User: The target is Hypoxic response protein 1, from Planctomycetota, in a sequence that may be one domain of it. The binder is a 68-residue minibinder.
Target sequence: MSLVRDVLAGKGRNVATVPLGANALDAVQVMHDRRIGAVVVMDGEEIAGIFTERDVMNRIVFEGRDAADTPIRDVMTDKVAFVVPHTSLETCRTIMTRHKLRHLPVIEAGKLVGIISAGDILARELKDSEETIRYLHEYMHGGV
Starting binder sequence: DMEELFEEFKPMPKKFAKRFIESFGGDDDGDDDNIDDEELVELMAELSMMLDLPKFLMELVKEEEKKQ

Modelled complex:
Amino acid sequence: MSLVRDVLAGKGRNVATVPLGANALDAVQVMHDRRIGAVVVMDGEEIAGIFTERDVMNRIVFEGRDAADTPIRDVMTDKVAFVVPHTSLETCRTIMTRHKLRHLPVIEAGKLVGIISAGDILARELKDSEETIRYLHEYMHGGV
Amino acid sequence: DMEELFEEFKPMPKKFAKRFIESFGGDDDGDDDNIDDEELVELMAELSMMLDLPKFLMELVKEEEKKQ
Repeated sequence: MSLVRDVLAGKGRNVATVPLGANALDAVQVMHDRRIGAVVVMDGEEIAGIFTERDVMNRIVFEGRDAADTPIRDVMTDKVAFVVPHTSLETCRTIMTRHKLRHLPVIEAGKLVGIISAGDILARELKDSEETIRYLHEYMHGGV
Repeated sequence: DMEELFEEFKPMPKKFAKRFIESFGGDDDGDDDNIDDEELVELMAELSMMLDLPKFLMELVKEEEKKQ
């Protein structure tokens, strides 16, 4: 059974943040420079929200806003659920579907240590399923 | 028949992978990785079933071995 920490080990613990006082352009620049699709918005040590490429498309570009003049708090997703490194991927899927979330910040000892996406979880669990299928094939055909 | 069940489920990870790439990978020209929330829920449910079916087959294998 794969855990959040297994996903982070594969993708890395590369999580980027912007402060709550940032504008949307600041966040877009971070996403561009680090080649990531989401940033965590921080209010001091607390998670205030998440801002994503989907938010750029839907809440900046589609709505005709100037990113440099738009406070991040006006366009971020402020309904955030978090998980810990030993959380199962099954629990993550339940949280995501129940709350319609596509990203989950990962907290360890009160500190943000990563972020995982729906795509990260699906890719990891698809890999796990393929390994199980391969094992069953070997078992049925006398493999090792 | 376990062999028939296995052969039915064997291609499922590849079928799911195709949908996953179309939904998230974006290599298909003109298709963006832009699924809505309902589609994401459906993919999550399909993945859950896909993960449960191999586990079920493993339990049947173990039960078959115990009868021998």
How does the starting design sit?

Advisor: It uses two helices and the loop between them. On helix 1, F6 and P13 meet the target's I133, F16 meets L126, and F20 and F24 reach the L122 region. In the loop, the backbones of I35 and D36 hydrogen-bond to the target's R102, and D37, at the start of helix 2, forms a salt bridge with it. Further along helix 2, M44 and L47 cover L122, M58 touches Y135 and L136, and V61 touches Y139. Structures and binding outcomes alike are computed estimates of interface quality, with no experiment behind them. This design is the first reference.

User: The first round combines M58W and V61I, both late in helix 2. What happens?

Advisor: The pair is predicted to be damaging, so the reference stays. In the reference, M58 rests against the target's Y135 and L136, and V61 against Y139. The model gives no dependable placement for W58 or I61, so their contacts can't be read. Both new side chains are larger, and crowding is a possible reason, but the round doesn't separate the two.

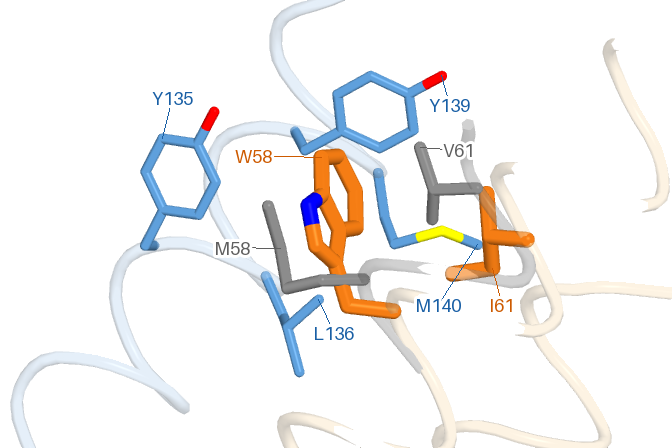
Close-up of M58W and V61I near target residues Y135, L136, Y139 and M140, with old side chains gray, new ones orange and the target's residues blue. Dashes in these pictures mark polar contacts in a single prediction; the text counts only contacts that most of the models share.

User: Next come D33P in the loop and S48E in helix 2. How does that pair do?

Advisor: It is a better predicted binder and becomes the new reference. D33 has no lasting contact with the target, while P33 rests on M57. S48 only grazes R93; E48 forms a salt bridge with it, though it also sits near E90, which is negative too. Gaining an opposite charge beside R93 probably helps, but P33 may contribute as well. F9 also now touches I133 and L136.

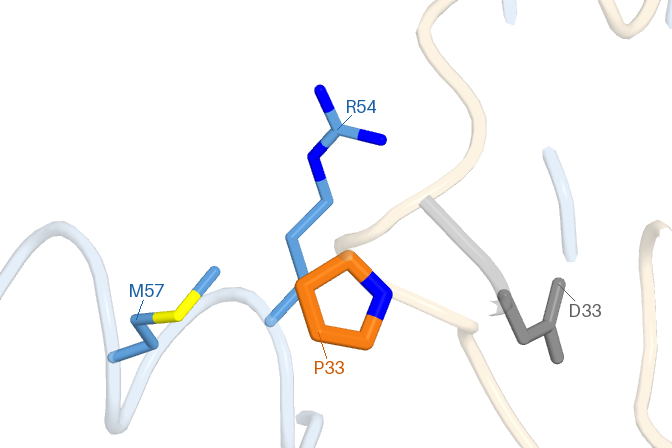
Close-up of D33P near target residues R54 and M57, with the old binder laid onto the new pose.

User: The following round tries A17I in helix 1 with L57P in helix 2. What is the prediction?

Advisor: This pair is expected to hurt badly, and the reference is unchanged. A17 touches the target's L126 and L57 touches L136, but the model can't place the variant with confidence. Proline generally disrupts the middle of a helix, so L57P is a plausible source of trouble. The effect of A17I alone remains unknown.

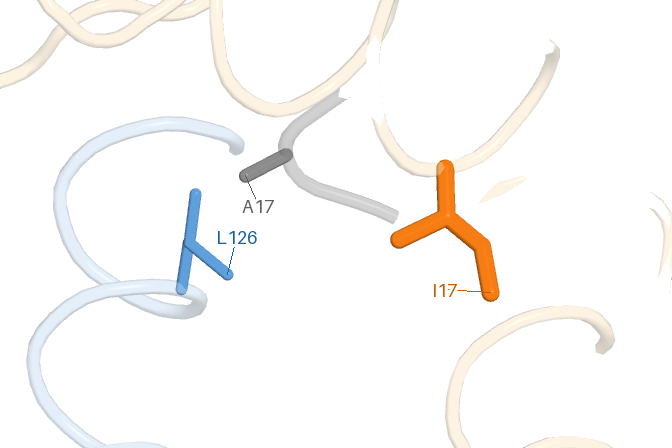
Close-up of A17I near target residue L126, with the variant laid onto the earlier design's pose.

User: What about L40T, near the start of helix 2, together with E65I, near its end?

Advisor: It is a much poorer predicted binder, and the reference holds. L40 lies against the target's R102 and A118, whereas E65 has only light contact with Y135 and Y139. No reliable pose shows what replaces those contacts. Threonine is smaller and more polar than leucine, which may weaken the greasy contact with A118, but E65I could also be involved.

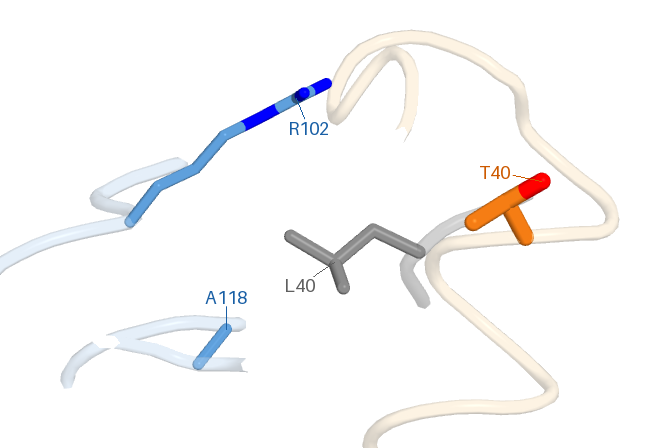
Close-up of L40T near target residues R102 and A118, with the variant laid onto the earlier design's pose.

User: Now L47A and L57R, both in helix 2. Do they work?

Advisor: They are predicted to be strongly deleterious, so neither is kept. L47 covers the target's R93, L122 and E125, and L57 meets L136. The variant's pose is too uncertain to show new contacts. One change trims a hydrophobic side chain and the other puts a charge where leucine meets leucine; either could plausibly cost binding, and the round can't say which does.

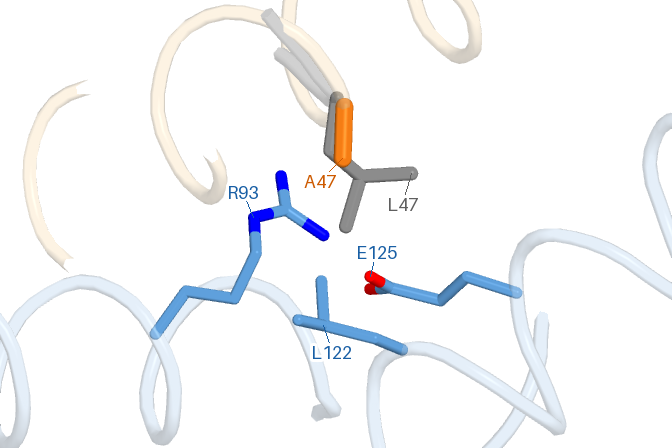
Close-up of L47A near target residues R93, L122 and E125.

User: The next round has D29A in the loop and E64M late in helix 2. Where does it land?

Advisor: The variant is predicted to bind worse, and the reference stays. D29's backbone hydrogen bond to the target's S117 is gone, as is E64's slight contact with Y139. D32 gains a salt bridge with R102, yet F9 loses L136 and F16 loses L122. Those losses may outweigh the gain, but they can't be assigned to either mutation.

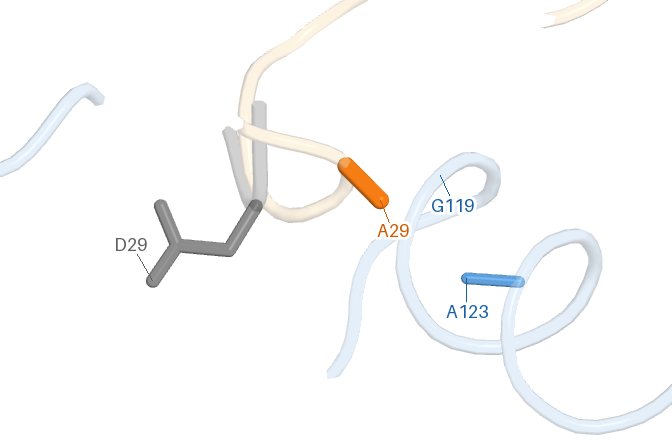
Close-up of D29A near target residues G119 and A123, with the old binder laid onto the new pose.

User: How about M44V with L47I, two neighbouring hydrophobic positions in helix 2?

Advisor: The pair is predicted to be very damaging, and the reference is kept. M44 reaches the target's R93, M96, T97 and A118, while L47 covers R93, L122 and E125. The model finds no trustworthy arrangement for the new side chains. Valine is smaller than methionine and may fill less of this surface; isoleucine differs from leucine only in shape, and its share is unknown.

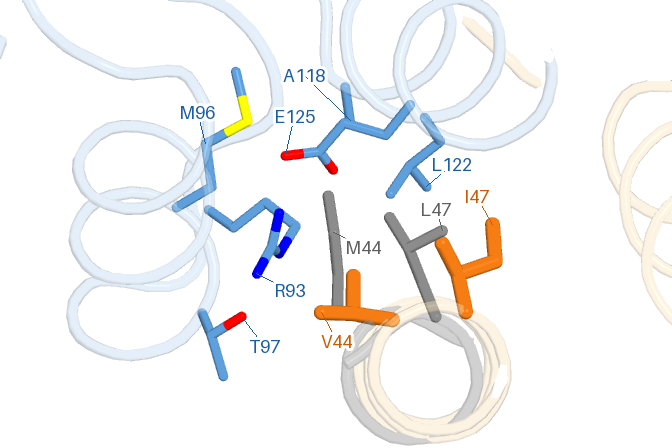
Close-up of M44V and L47I near target residues R93, M96, T97, A118, L122 and E125.

User: Then F9H in helix 1 and V61L in helix 2. What do the predictions say?

Advisor: They call it a poorer binder, and the reference doesn't change. F9 touches the target's S129, I133 and L136, but H9 has no lasting contact. L61 keeps V61's contact with Y139 and adds L136. Histidine is more polar than phenylalanine, a likely handicap beside I133 and L136, though V61L isn't cleared by this round.

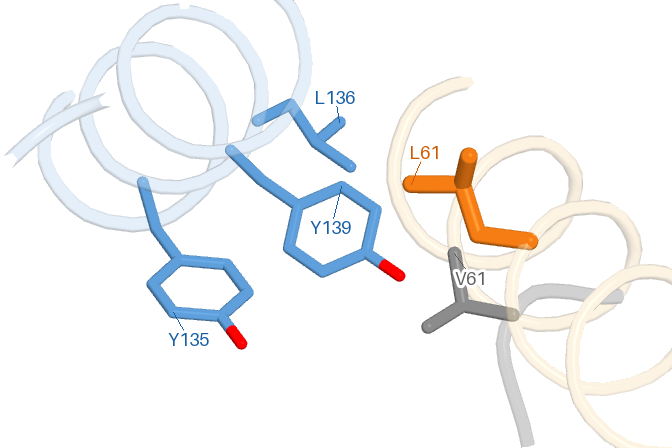
Close-up of V61L near target residues Y135, L136 and Y139.

User: L47N comes alone this time. What does it do?

Advisor: It is expected to hurt, so L47 remains in the reference. The leucine covers the target's R93, L122 and E125. N47 still touches L122 and hydrogen-bonds to E125, but it loses R93. The new hydrogen bond evidently doesn't make up for the change, probably because a polar side chain suits L122 less well than leucine does.

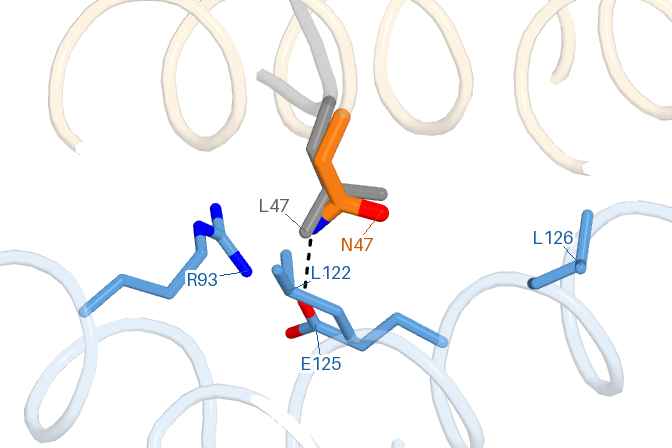
Close-up of L47N near target residues R93, L122, E125 and L126.

User: F9M is also tested alone. Does methionine serve here?

Advisor: It is predicted to be neutral, and the reference keeps F9. M9 holds on to the target's I133 and L136 but gives up S129. Methionine is also hydrophobic, which probably explains why the swap is tolerated. An aromatic ring doesn't appear essential at this position.

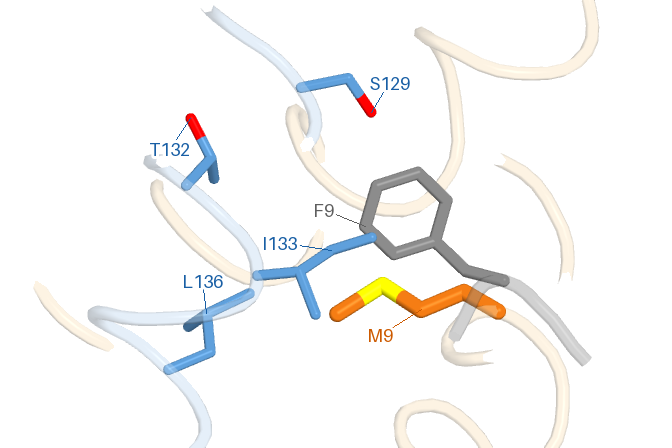
Close-up of F9M near target residues S129, T132, I133 and L136.

User: Next is P13V, a single mutation in helix 1. Which way does it go?

Advisor: It is predicted to be beneficial, and V13 enters the reference. Both P13 and V13 touch the target's S129 and I133, so direct contacts don't explain the gain. Valine may simply suit a helix better than proline. Elsewhere, K10 picks up I133, and the salt bridge with R102 passes from D31 to D32.

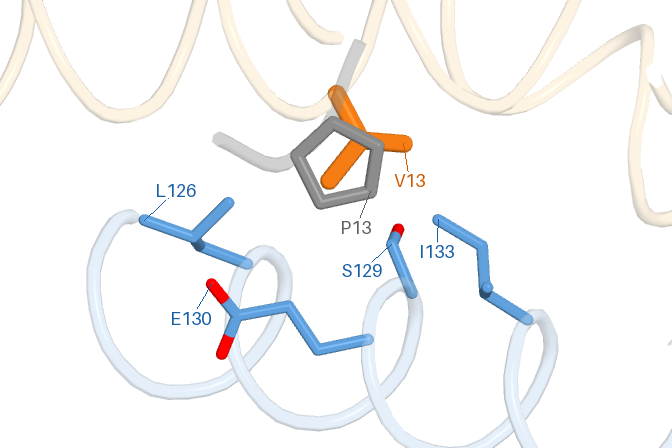
Close-up of P13V near target residues L126, S129, E130 and I133.

User: What follows from D32E in the loop with M50Y in helix 2?

Advisor: The result is a far poorer predicted binder, and the reference stands. D32 forms a salt bridge with the target's R102; M50 has only slight contact with S129. Glutamate keeps the negative charge but is longer, and tyrosine is much bulkier than methionine. With no confident pose to inspect, the contacts don't show which change does the harm.

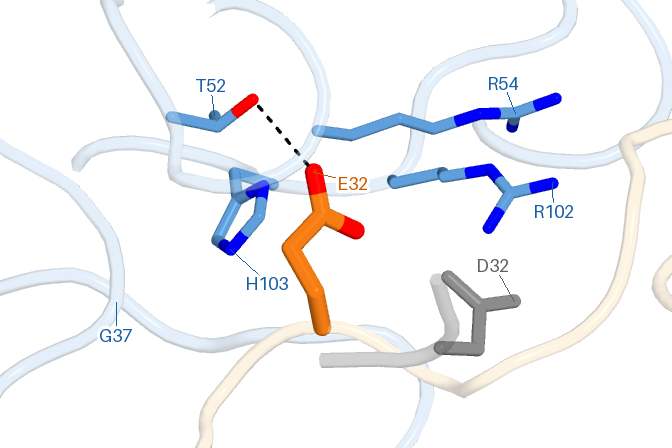
Close-up of D32E near target residues G37, T52, R54, R102 and H103.

User: Now F6Y and A17K, both in helix 1. How do they fare together?

Advisor: The pair is predicted to be advantageous and gives a new reference. Y6 keeps all of F6's target contacts: I133, L136, H137 and M140. K17 keeps A17's contact with L126 and adds a salt bridge with E130. That opposite-charge pairing is a likely reason for the gain, but F6Y isn't tested separately.

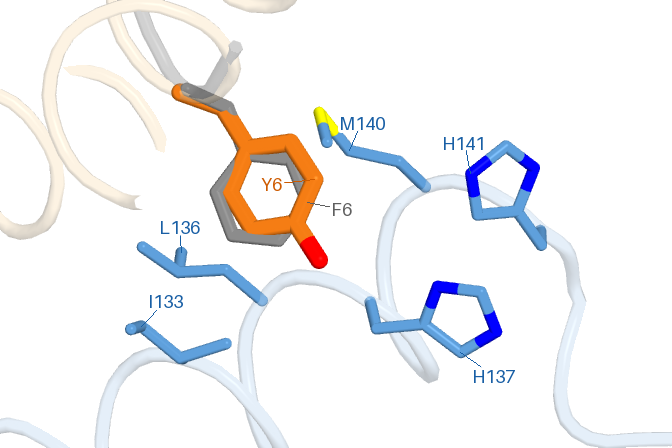
Close-up of F6Y near target residues I133, L136, H137, M140 and H141.

User: The next round puts K10I in helix 1 and D36W in the loop. Any effect?

Advisor: Little overall: the pair is predicted to be tolerated, with no gain to carry forward. I10 touches the target's I133 just as K10 does. W36 loses D36's backbone hydrogen bond to R102 and keeps only faint contact there, while D37 loses its salt bridge with R54. The contacts alone don't explain why these losses go unpunished.

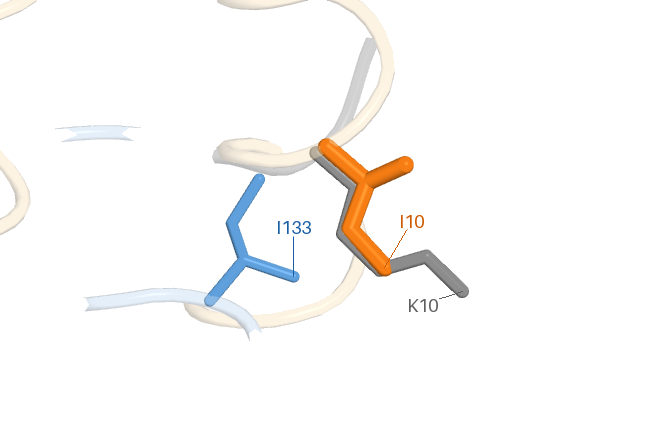
Close-up of K10I near target residue I133.

User: What about F16Y in helix 1 with E48F in helix 2?

Advisor: This is predicted to be severely damaging, and the reference keeps F16 and E48. F16 lies on the target's L122 and L126; E48 sits near E90, a like charge. The variant has no reliable pose. Tyrosine brings a polar hydroxyl to a leucine-lined spot, which may hurt, but removing E48's charge could matter too.

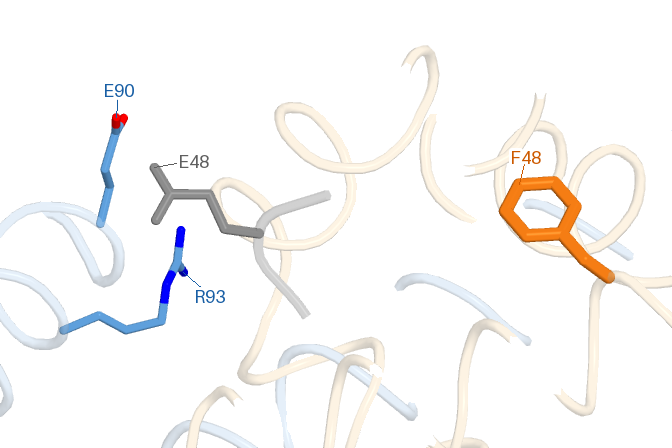
Close-up of E48F near target residues E90 and R93, with the variant laid onto the earlier design's pose.

User: Then D36S in the loop and P54R in helix 2. What is the outcome?

Advisor: It is predicted to bind much better, and both mutations join the reference. S36 keeps the backbone hydrogen bond to the target's R102. P54 has only a light touch on T132, whereas R54 forms a salt bridge with E125, hydrogen-bonds to that residue's backbone and to S129, and rests on S129 and T132. The positive charge beside E125 is a plausible main reason, though D36S isn't isolated.

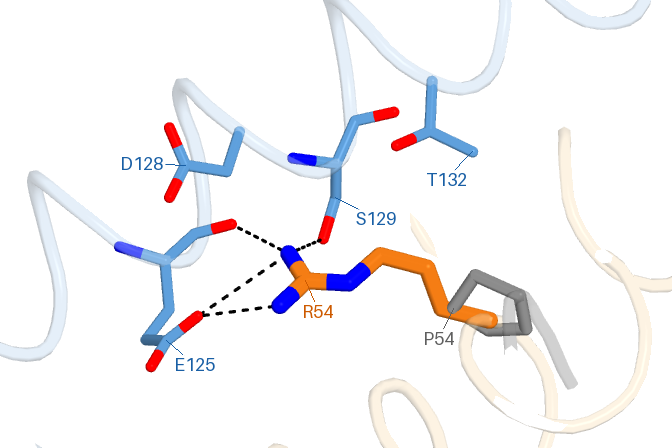
Close-up of P54R near target residues E125, D128, S129 and T132.

User: Next, D29N and G30L, side by side in the loop. Do they matter?

Advisor: Together they are predicted to be neutral, so the reference is unchanged. Neither D29 nor G30 has a lasting target contact in it. N29 and L30 both only skim E53, while the backbones of D31 and D32 gain hydrogen bonds to E53. Such light side-chain contact probably adds little.

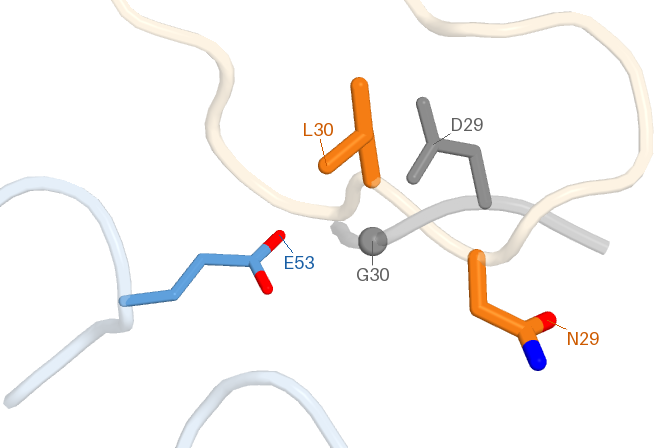
Close-up of D29N and G30L near target residue E53.

User: G30L returns, now with A45E in helix 2. What changes?

Advisor: Almost nothing: this variant is expected neither to help nor to hurt, and the reference stays. L30 again has only slight contact with the target's E53, and position 45 has no steady contact as either alanine or glutamate. A side chain that doesn't engage the target has little to offer directly, which fits the result.

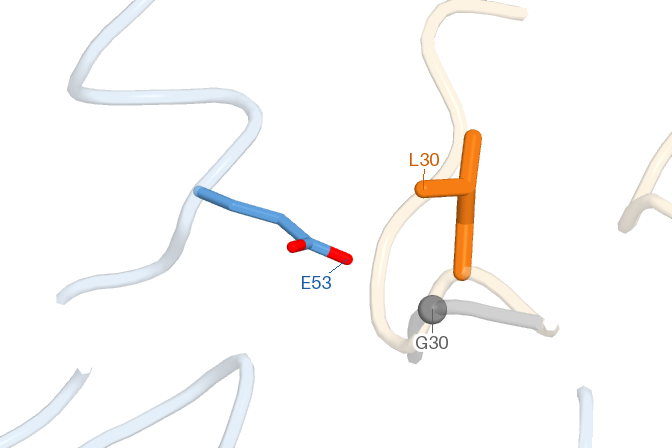
Close-up of G30L near target residue E53.

User: Which design is the overall best, and what does this target want from a binder?

Advisor: The best is the reference set by D36S and P54R, which also carries D33P, S48E, P13V, F6Y and A17K. It is predicted to bind far better than the starting design.
Final binder sequence: DMEELYEEFKPMVKKFKKRFIESFGGDDDGDDPNISDEELVELMAELEMMLDLRKFLMELVKEEEKKQ

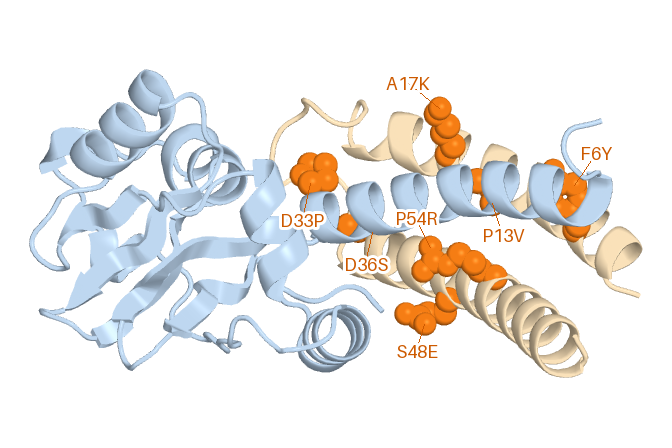
The whole final complex, with the target pale blue, the binder pale orange and side chains that differ from the start shown as orange spheres.

User: And the lessons, position by position?

Advisor: The predictions favor a hydrophobic core with charges placed around it. On helix 1, positions 6, 9, 13 and 16 face the target's L122, L126, I133 and L136. Position 9 accepts phenylalanine or methionine, position 13 does better with valine than proline, and position 6 keeps its contacts as tyrosine. Histidine at 9 and tyrosine at 16 appear only in losing pairs, so the doubt about them remains.

On helix 2, L47 is the clearest anchor: asparagine alone is predicted to hurt, and alanine and isoleucine both sit in losing pairs. Keeping L40, M44, L57 and M58 is also the safer course, since every change tried there belongs to a poorer variant, though none is isolated. The same caution covers V61, beside the target's Y139.

Charges should oppose their neighbours. The target's R93 and R102 invite acids, as at E48, D32 and D37, while E125 and E130 invite bases, as at R54 and K17. These charged additions all arrive in winning pairs, so their individual worth is likely rather than shown.

What to avoid, on these predictions, is trimming the hydrophobic core or making it polar, putting proline in mid-helix, and counting on a new hydrogen bond to repay a lost greasy contact. Positions 30 and 45 offer little leverage in the changes tried.